# Designing a minibinder against a Lentisphaerota cystatin domain

The target is a cystatin domain-containing protein from Lentisphaerota, possibly just one domain of it.

Target sequence: MKSSITTFLVATLVLVFWSSSLHAQVAGGYTKAETDDLEIANSANFAMKAQEAILRKDNKDAKVSLVKILEASKQVVAGMNYKMKLKVNVDDKEKIAEVVVWKKLSGEYELTSWNYKKEEKK

The starting binder is a helical design of 67 residues: QNHHEEEREEKLRDLRELIRELAELIRFFIREVREGGGMTPEARSLLEMIREYIKIIAELIRELAQQ

The site spans the target's strand and loop residues from Lys74 to Tyr82 and from Lys103 to Tyr109, plus a helical patch around Glu39. Both helices of the binder lie against it.

All structures and binding effects here are computed, not measured. Each step makes substitutions in the baseline, meaning the best design so far.

## Step 1: F28Y/K55E

The binder's Phe28, on helix 1, rests against the target's Leu105 and Ser106, while Lys55, on helix 2, has no steady partner. Under F28Y/K55E, predicted affinity goes up, and this becomes the baseline.

The pose shifts, but Tyr28 keeps the same neighbours and Glu55 finds none, so the contacts don't explain the gain.

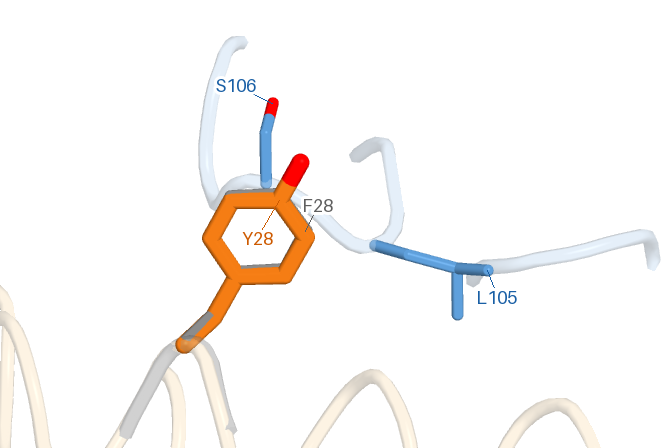
F28Y beside the target's Leu105 and Ser106, with the old side chain gray, the new one orange and target residues blue. In every panel, a dashed line is a polar contact in that particular model; only those that persist from model to model count as bonds in the text.

## Step 2: E21G/L46F/E52K

Binder Glu21 lies against target Ala78 and Leu105, and Leu46 grazes the Leu105–Gly107 loop. Glu52 forms a salt bridge with target Lys74, hydrogen-bonds to Tyr82 and touches Met80. With this variant, interaction is predicted to be strongly disfavoured.

No reliable pose emerges. Lys52 would face Lys74 with a like charge, though glycine's poor helix propensity or phenylalanine's bulk could also matter.

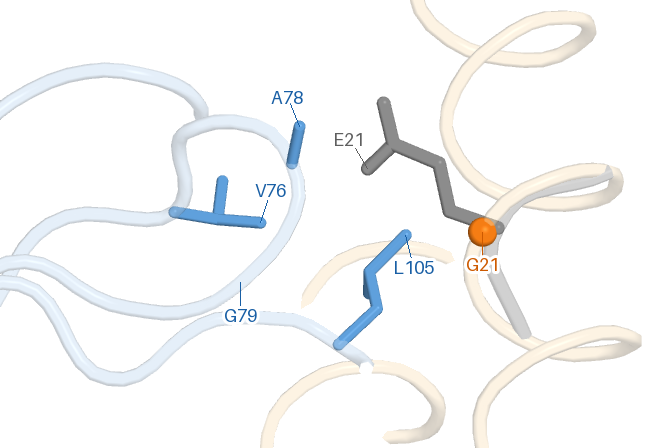
E21G with target Val76, Ala78, Gly79 and Leu105.

## Step 3: L18I/E24S/E59L

The binder's Leu18, Glu24 and Glu59 contact the target's Val76, Leu105 and Gln25, respectively. Predicted binding after these substitutions is much weaker.

The model cannot place the binder with confidence. Serine may be too short to reach Leu105, and β-branched isoleucine suits a helix less well than leucine, but neither is tested alone.

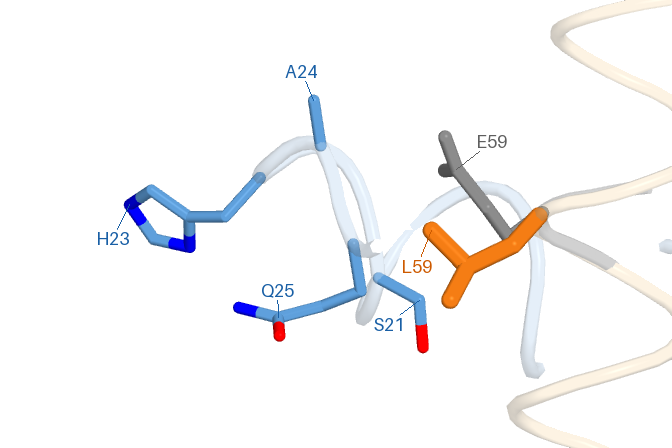
E59L with target Ser21, His23, Ala24 and Gln25.

## Step 4: L25Y/S45H

Binder Leu25 leans on target Leu105, and Ser45, on helix 2, hydrogen-bonds to target Glu39 and Lys103. Judged against the baseline, the variant's modelled hold is far looser.

There is no dependable pose to inspect. Both replacements bring in rings, and histidine may not fit where a small hydroxyl serves two partners.

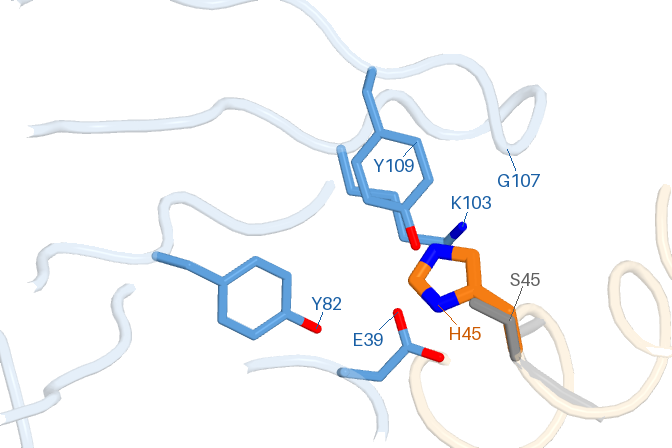
S45H among target Glu39, Tyr82, Lys103 and Tyr109.

## Step 5: E24D/E52L/I56L

Binder Glu24 touches target Leu105, Glu52 bonds to Lys74 and Tyr82, and Ile56 sits on Val76. Under this trio, computed affinity drops sharply.

The complex is too uncertain to read. Leucine can make neither of Glu52's polar bonds, a plausible cause, although the two conservative substitutions may contribute.

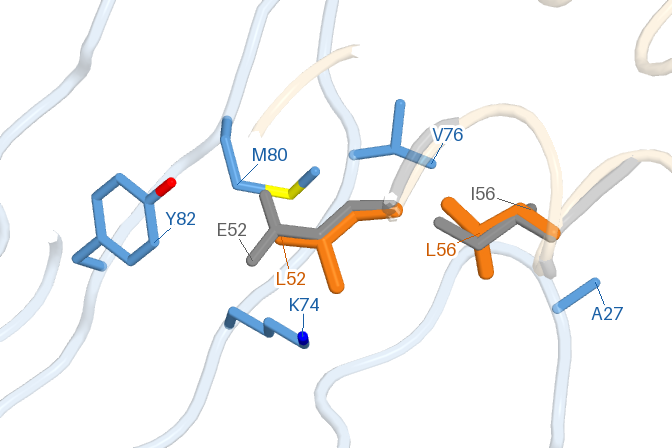
E52L and I56L with target Lys74, Val76, Met80 and Tyr82.

## Step 6: L46V/A58S

On helix 2, Leu46 only brushes the target's Leu105–Gly107 loop, and Ala58 makes no lasting contact. The interaction is predicted to be heavily disfavoured.

No convincing pose remains, and such slight contacts hardly explain it. Both replacements are poorer helix formers, so helix 2 itself may suffer.

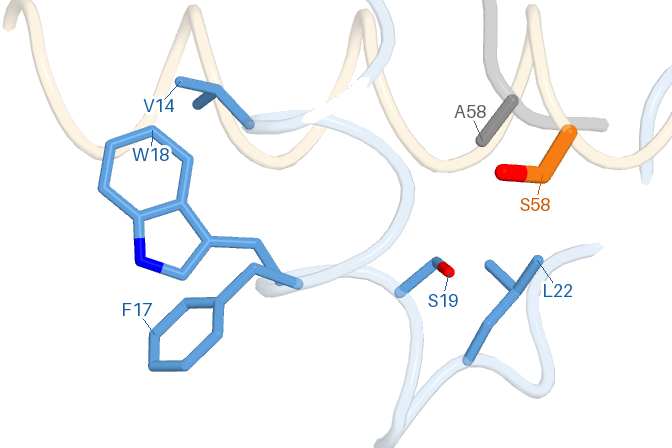
A58S with target Val14, Phe17, Trp18, Ser19 and Leu22.

## Step 7: E17T

Glu17, on the binder's first helix, has no consistent target partner. Predicted binding after E17T is about the same, so the step 1 design remains the baseline.

The pose moves, but Thr17 also stays clear of the target, which probably accounts for the tolerance.

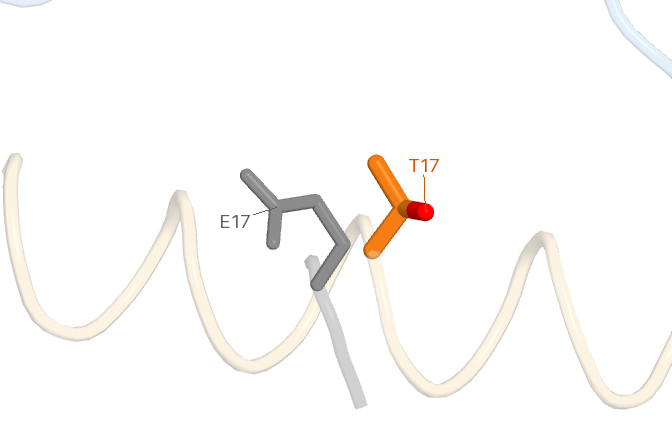
E17T, with no target residue close enough to draw.

## Step 8: E21N/L25M

Binder Glu21 meets target Ala78 and Leu105, and Leu25 also meets Leu105. Against the baseline, the modelled hold is firmer, and both substitutions are carried forward.

Asn21 and Met25 both touch Leu105, while the Ala78 contact goes. In the shifted pose, binder Leu46 settles on target Ser106 and Met49 leaves target Met80. A neutral amide and a flexible methionine may fit around Leu105 more comfortably, but their effects can't be separated.

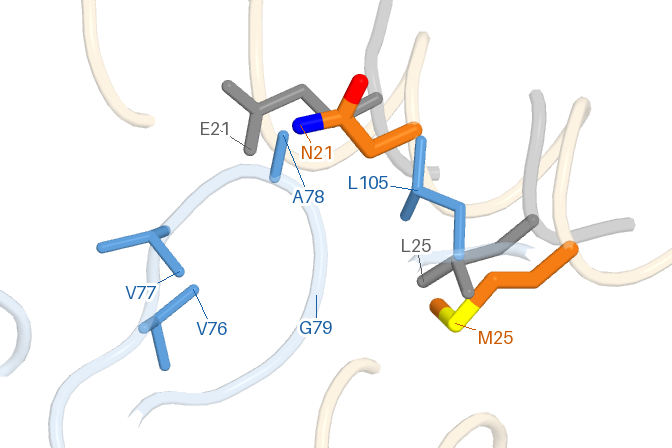
E21N and L25M with target Val76, Val77, Ala78, Gly79 and Leu105.

## Step 9: M49R/Y53L

Binder Met49 lies on target Gly79 and Lys103. Tyr53 covers Val76, Gly79 and Met80, and hydrogen-bonds to the backbone of Val77 and Gly79. Under M49R/Y53L, predicted affinity falls steeply.

The binder has no trustworthy placement. Leucine lacks the hydroxyl for those backbone bonds, and arginine would bring positive charge near Lys103, so either could be responsible.

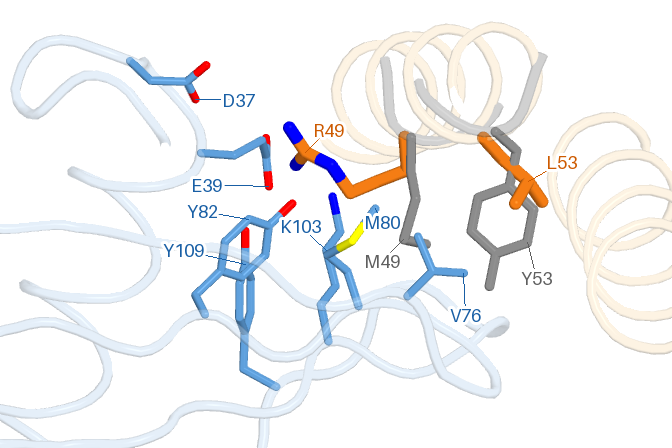
M49R and Y53L with target Glu39, Val76, Met80, Tyr82 and Lys103.

## Step 10: L60W

Leu60, late in the binder's second helix, makes no regular target contact. With L60W, the interaction is predicted to be essentially unaffected, and the step 8 baseline stands.

Trp60 reaches target Ala27. As the pose adjusts, binder Met49 regains target Met80 while Leu46 loses Ser106. These changes may cancel, or the peripheral contact may simply be worth little.

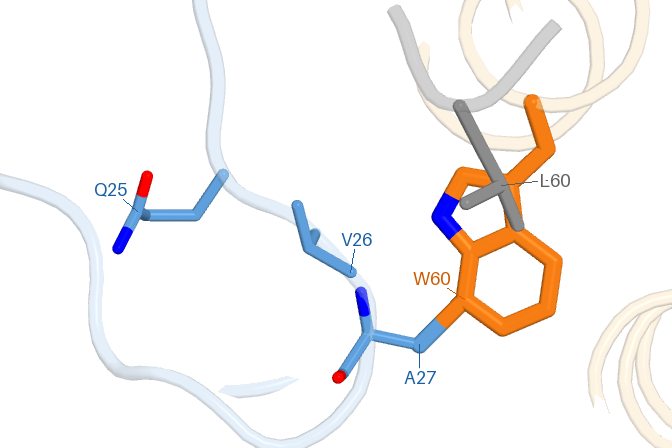
L60W beside target Gln25, Val26 and Ala27.

## Step 11: L46M/L60F

Binder Leu46 rests on target Ser106 and Gly107, while Leu60 has no steady partner. Computed binding after L46M/L60F is much the same, and neither substitution is kept.

In an altered pose, Met46 retains only Gly107 and Phe60 reaches Ala27. Again, an aromatic contact with that alanine brings no evident net benefit.

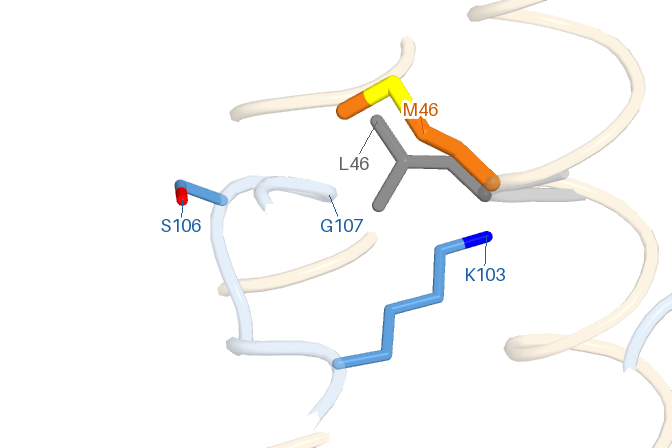
L46M with target Lys103, Ser106 and Gly107.

## Step 12: S45E

Binder Ser45 hydrogen-bonds to target Glu39 and Lys103, with a further bond from its backbone to Lys103. Relative to the baseline, the predicted hold under S45E is far looser.

The pose shifts, and Glu45 gains a salt bridge to Lys103 and hydrogen bonds to target Asn42 and Tyr109. However, it also sits close to negatively charged Glu39. Repulsion and extra bulk probably outweigh the new bonds.

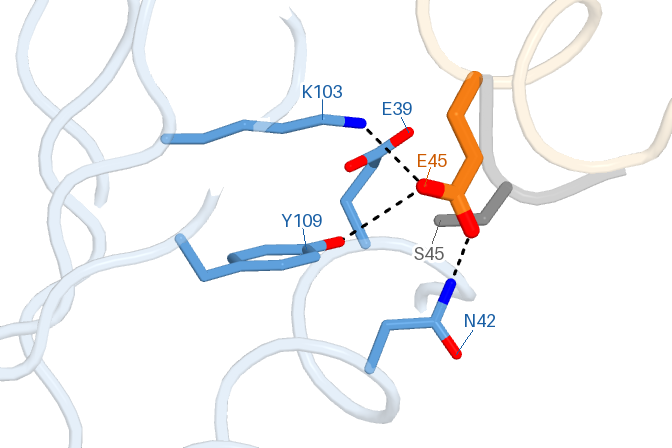
S45E among target Glu39, Asn42, Lys103 and Tyr109.

## Step 13: L18V/N21R/E24L

Binder Leu18 just reaches target Val76, while Asn21 and Glu24 flank Leu105. Under these substitutions, predicted affinity goes down a long way.

No credible pose is found. Arginine may crowd the Leu105 contact, or valine may weaken helix 1. This is another loss involving Glu24, though it has never changed alone.

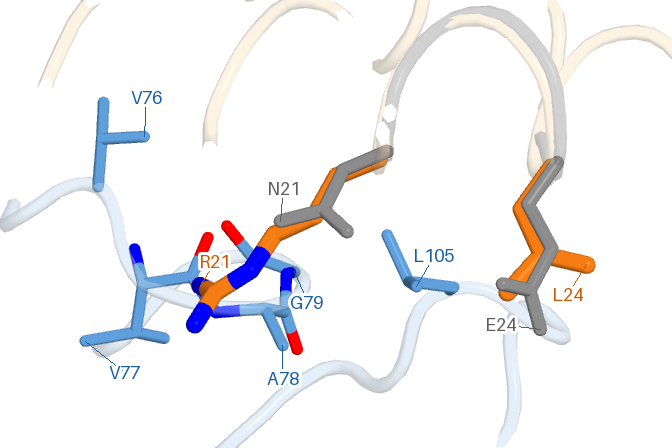
N21R and E24L with target Val76, Ala78, Gly79 and Leu105.

## Step 14: N21E/S45E

Binder Asn21 touches target Leu105, and Ser45 bonds to Glu39 and Lys103. With this pair, interaction is expected to be strongly disfavoured.

The binder's position is unresolved. S45E was very costly by itself, so it is the likely main cause, and restoring the original Glu21 offers no rescue.

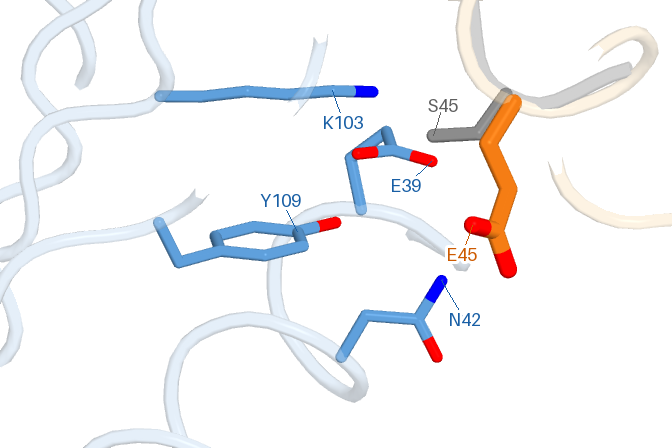
S45E with target Glu39, Asn42, Lys103 and Tyr109.

## Step 15: E24M/M25Y

The binder's Glu24 and Met25 both press against target Leu105. Modelled binding after E24M/M25Y is far weaker.

The prediction gives no firm pose. Tyr25 also featured in the step 4 loss, suggesting that a ring is too bulky here, but each time another substitution accompanies it.

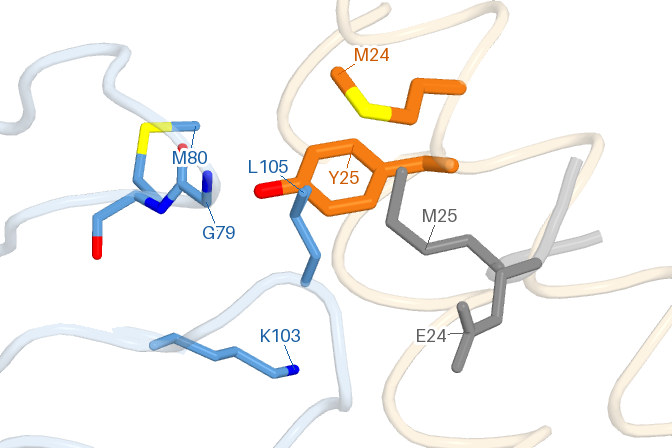
E24M and M25Y with target Gly79, Met80, Lys103 and Leu105.

## Step 16: Y28E

Binder Tyr28 lies across target Leu105 and Ser106. Compared with the baseline, the Y28E variant's predicted hold is looser.

Glu28 keeps Ser106 but loses Leu105, and binder Leu46 slips off Ser106 as the pose changes. The ring probably supplies nonpolar cover for Leu105 that a carboxylate cannot.

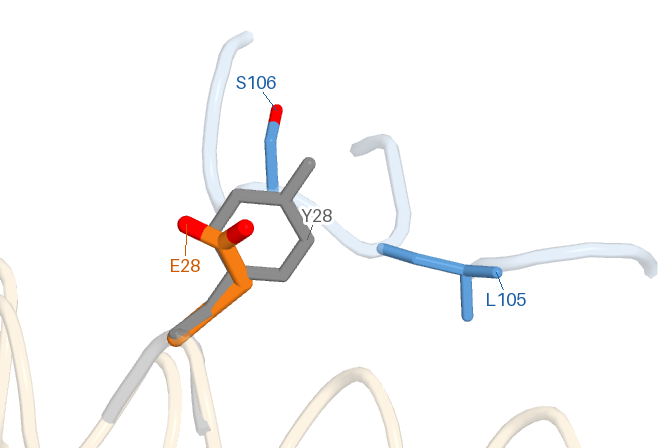
Y28E beside target Leu105 and Ser106.

## Step 17: L46D

Binder Leu46 contacts target Ser106 and Gly107. Under L46D, predicted affinity rises, making this the new baseline.

Asp46 forms a salt bridge with target Lys103. The pose shifts, adding a hydrogen bond from binder Ser45 to target Asn42 and contact between binder Glu48 and target Leu38. Unlike Glu45, this acid apparently reaches Lys103 without crowding Glu39, and that pairing may outweigh aspartate's low helix propensity.

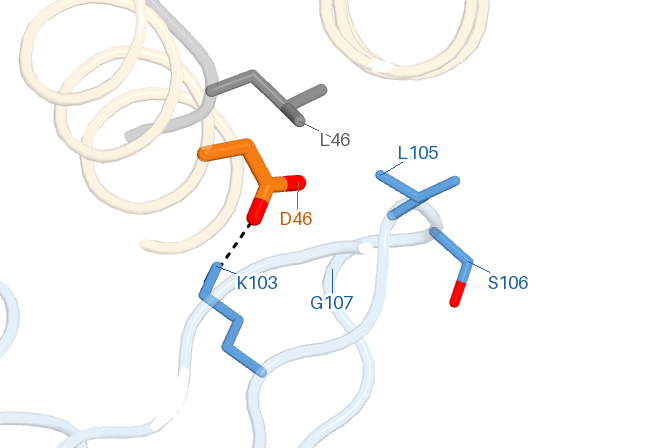
L46D with target Lys103, Leu105, Ser106 and Gly107.

## Step 18: Y28F/E52M

Binder Tyr28 covers target Leu105 and Ser106. Glu52 bonds to Lys74 and Tyr82, though it lies near the like-charged Asp37. With Y28F/E52M, interaction is predicted to be sharply disfavoured.

No pose can be trusted. Phe28 made the same contacts in the starting design, so suspicion falls mainly on Met52. Losing its predecessor's polar bonds may cost more than escaping Asp37 saves.

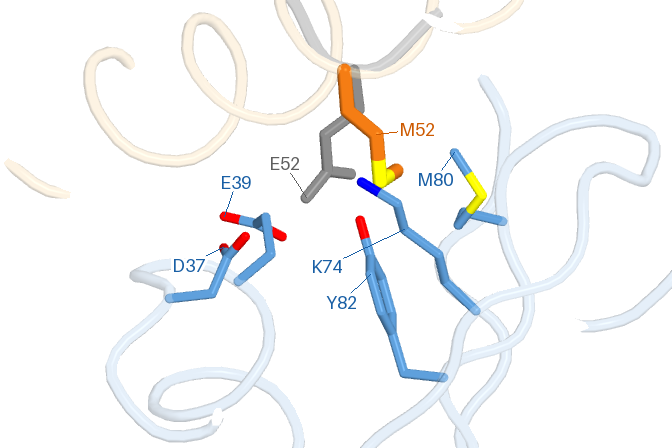
E52M among target Asp37, Glu39, Lys74, Met80 and Tyr82.

## Step 19: E17R/I30N/E42K

None of the binder's Glu17, Ile30 and Glu42 has a steady target contact. Predicted binding after these substitutions is stronger, and all three are kept.

The pose shifts, and Lys42, on helix 2, hydrogen-bonds to the backbone of target Gly107. Arg17 and Asn30 find no partner. The new bond is a plausible contributor, but overall charge changes too, and no variant isolates it.

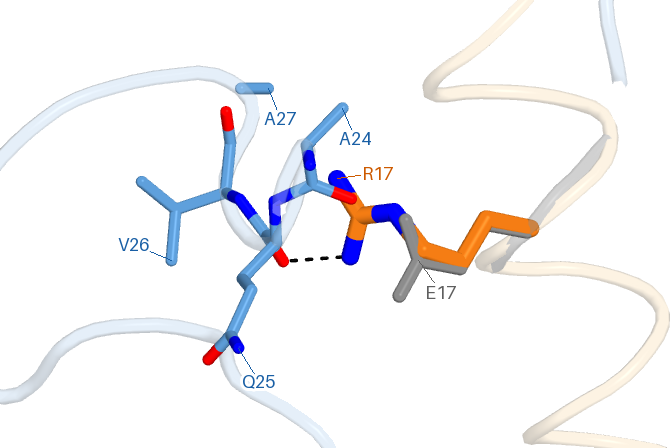
E17R with target Ala24, Gln25, Val26 and Ala27.

## The best design

The step 19 design is the best overall. It carries E17R/E21N/L25M/F28Y/I30N/E42K/L46D/K55E and is predicted to bind far better than the starting design, with a confidently modelled interface.

Final sequence: QNHHEEEREEKLRDLRRLIRNLAEMIRYFNREVREGGGMTPKARSDLEMIREYIEIIAELIRELAQQ

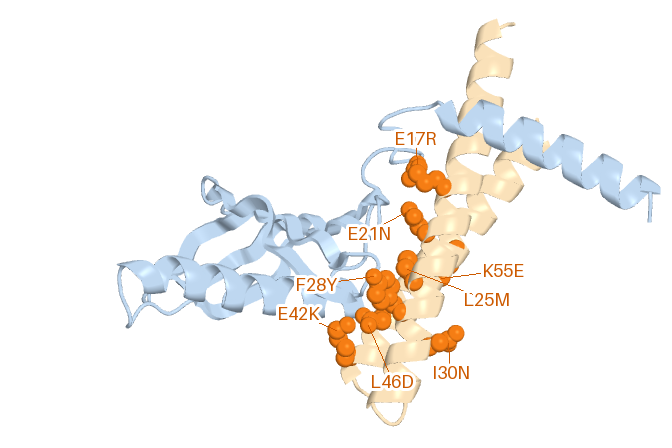
The final complex, with the target pale blue, the binder pale orange and side chains that differ from the start as orange spheres.

## What this target wants from a binder

On helix 1, the predictions favour surrounding target Leu105 with the binder's Asn21, Glu24, Met25 and an aromatic ring at 28, where tyrosine beats glutamate. Target Val76 is covered by binder Leu18, Tyr53 and Ile56. Tyr53 also bonds to the backbone of target Val77 and Gly79, while binder Met49 lies over Gly79, Met80 and Lys103.

Along helix 2, they favour well-placed polar groups. Binder position 45 suits a small, neutral serine, which bonds to target Glu39, Asn42, Lys103 and Tyr109. Position 46 suits an aspartate facing Lys103, and 52 a glutamate for Lys74 and Tyr82. Lysine at 42 may help by reaching the Gly107 backbone.

The clearest thing to avoid is glutamate at binder position 45. Replacing Glu24, Glu52 or the Met49/Tyr53 pair, or putting tyrosine at 25, also accompanies large predicted losses, although only in combined substitutions. Aromatic rings at 60 add contact without a predicted gain.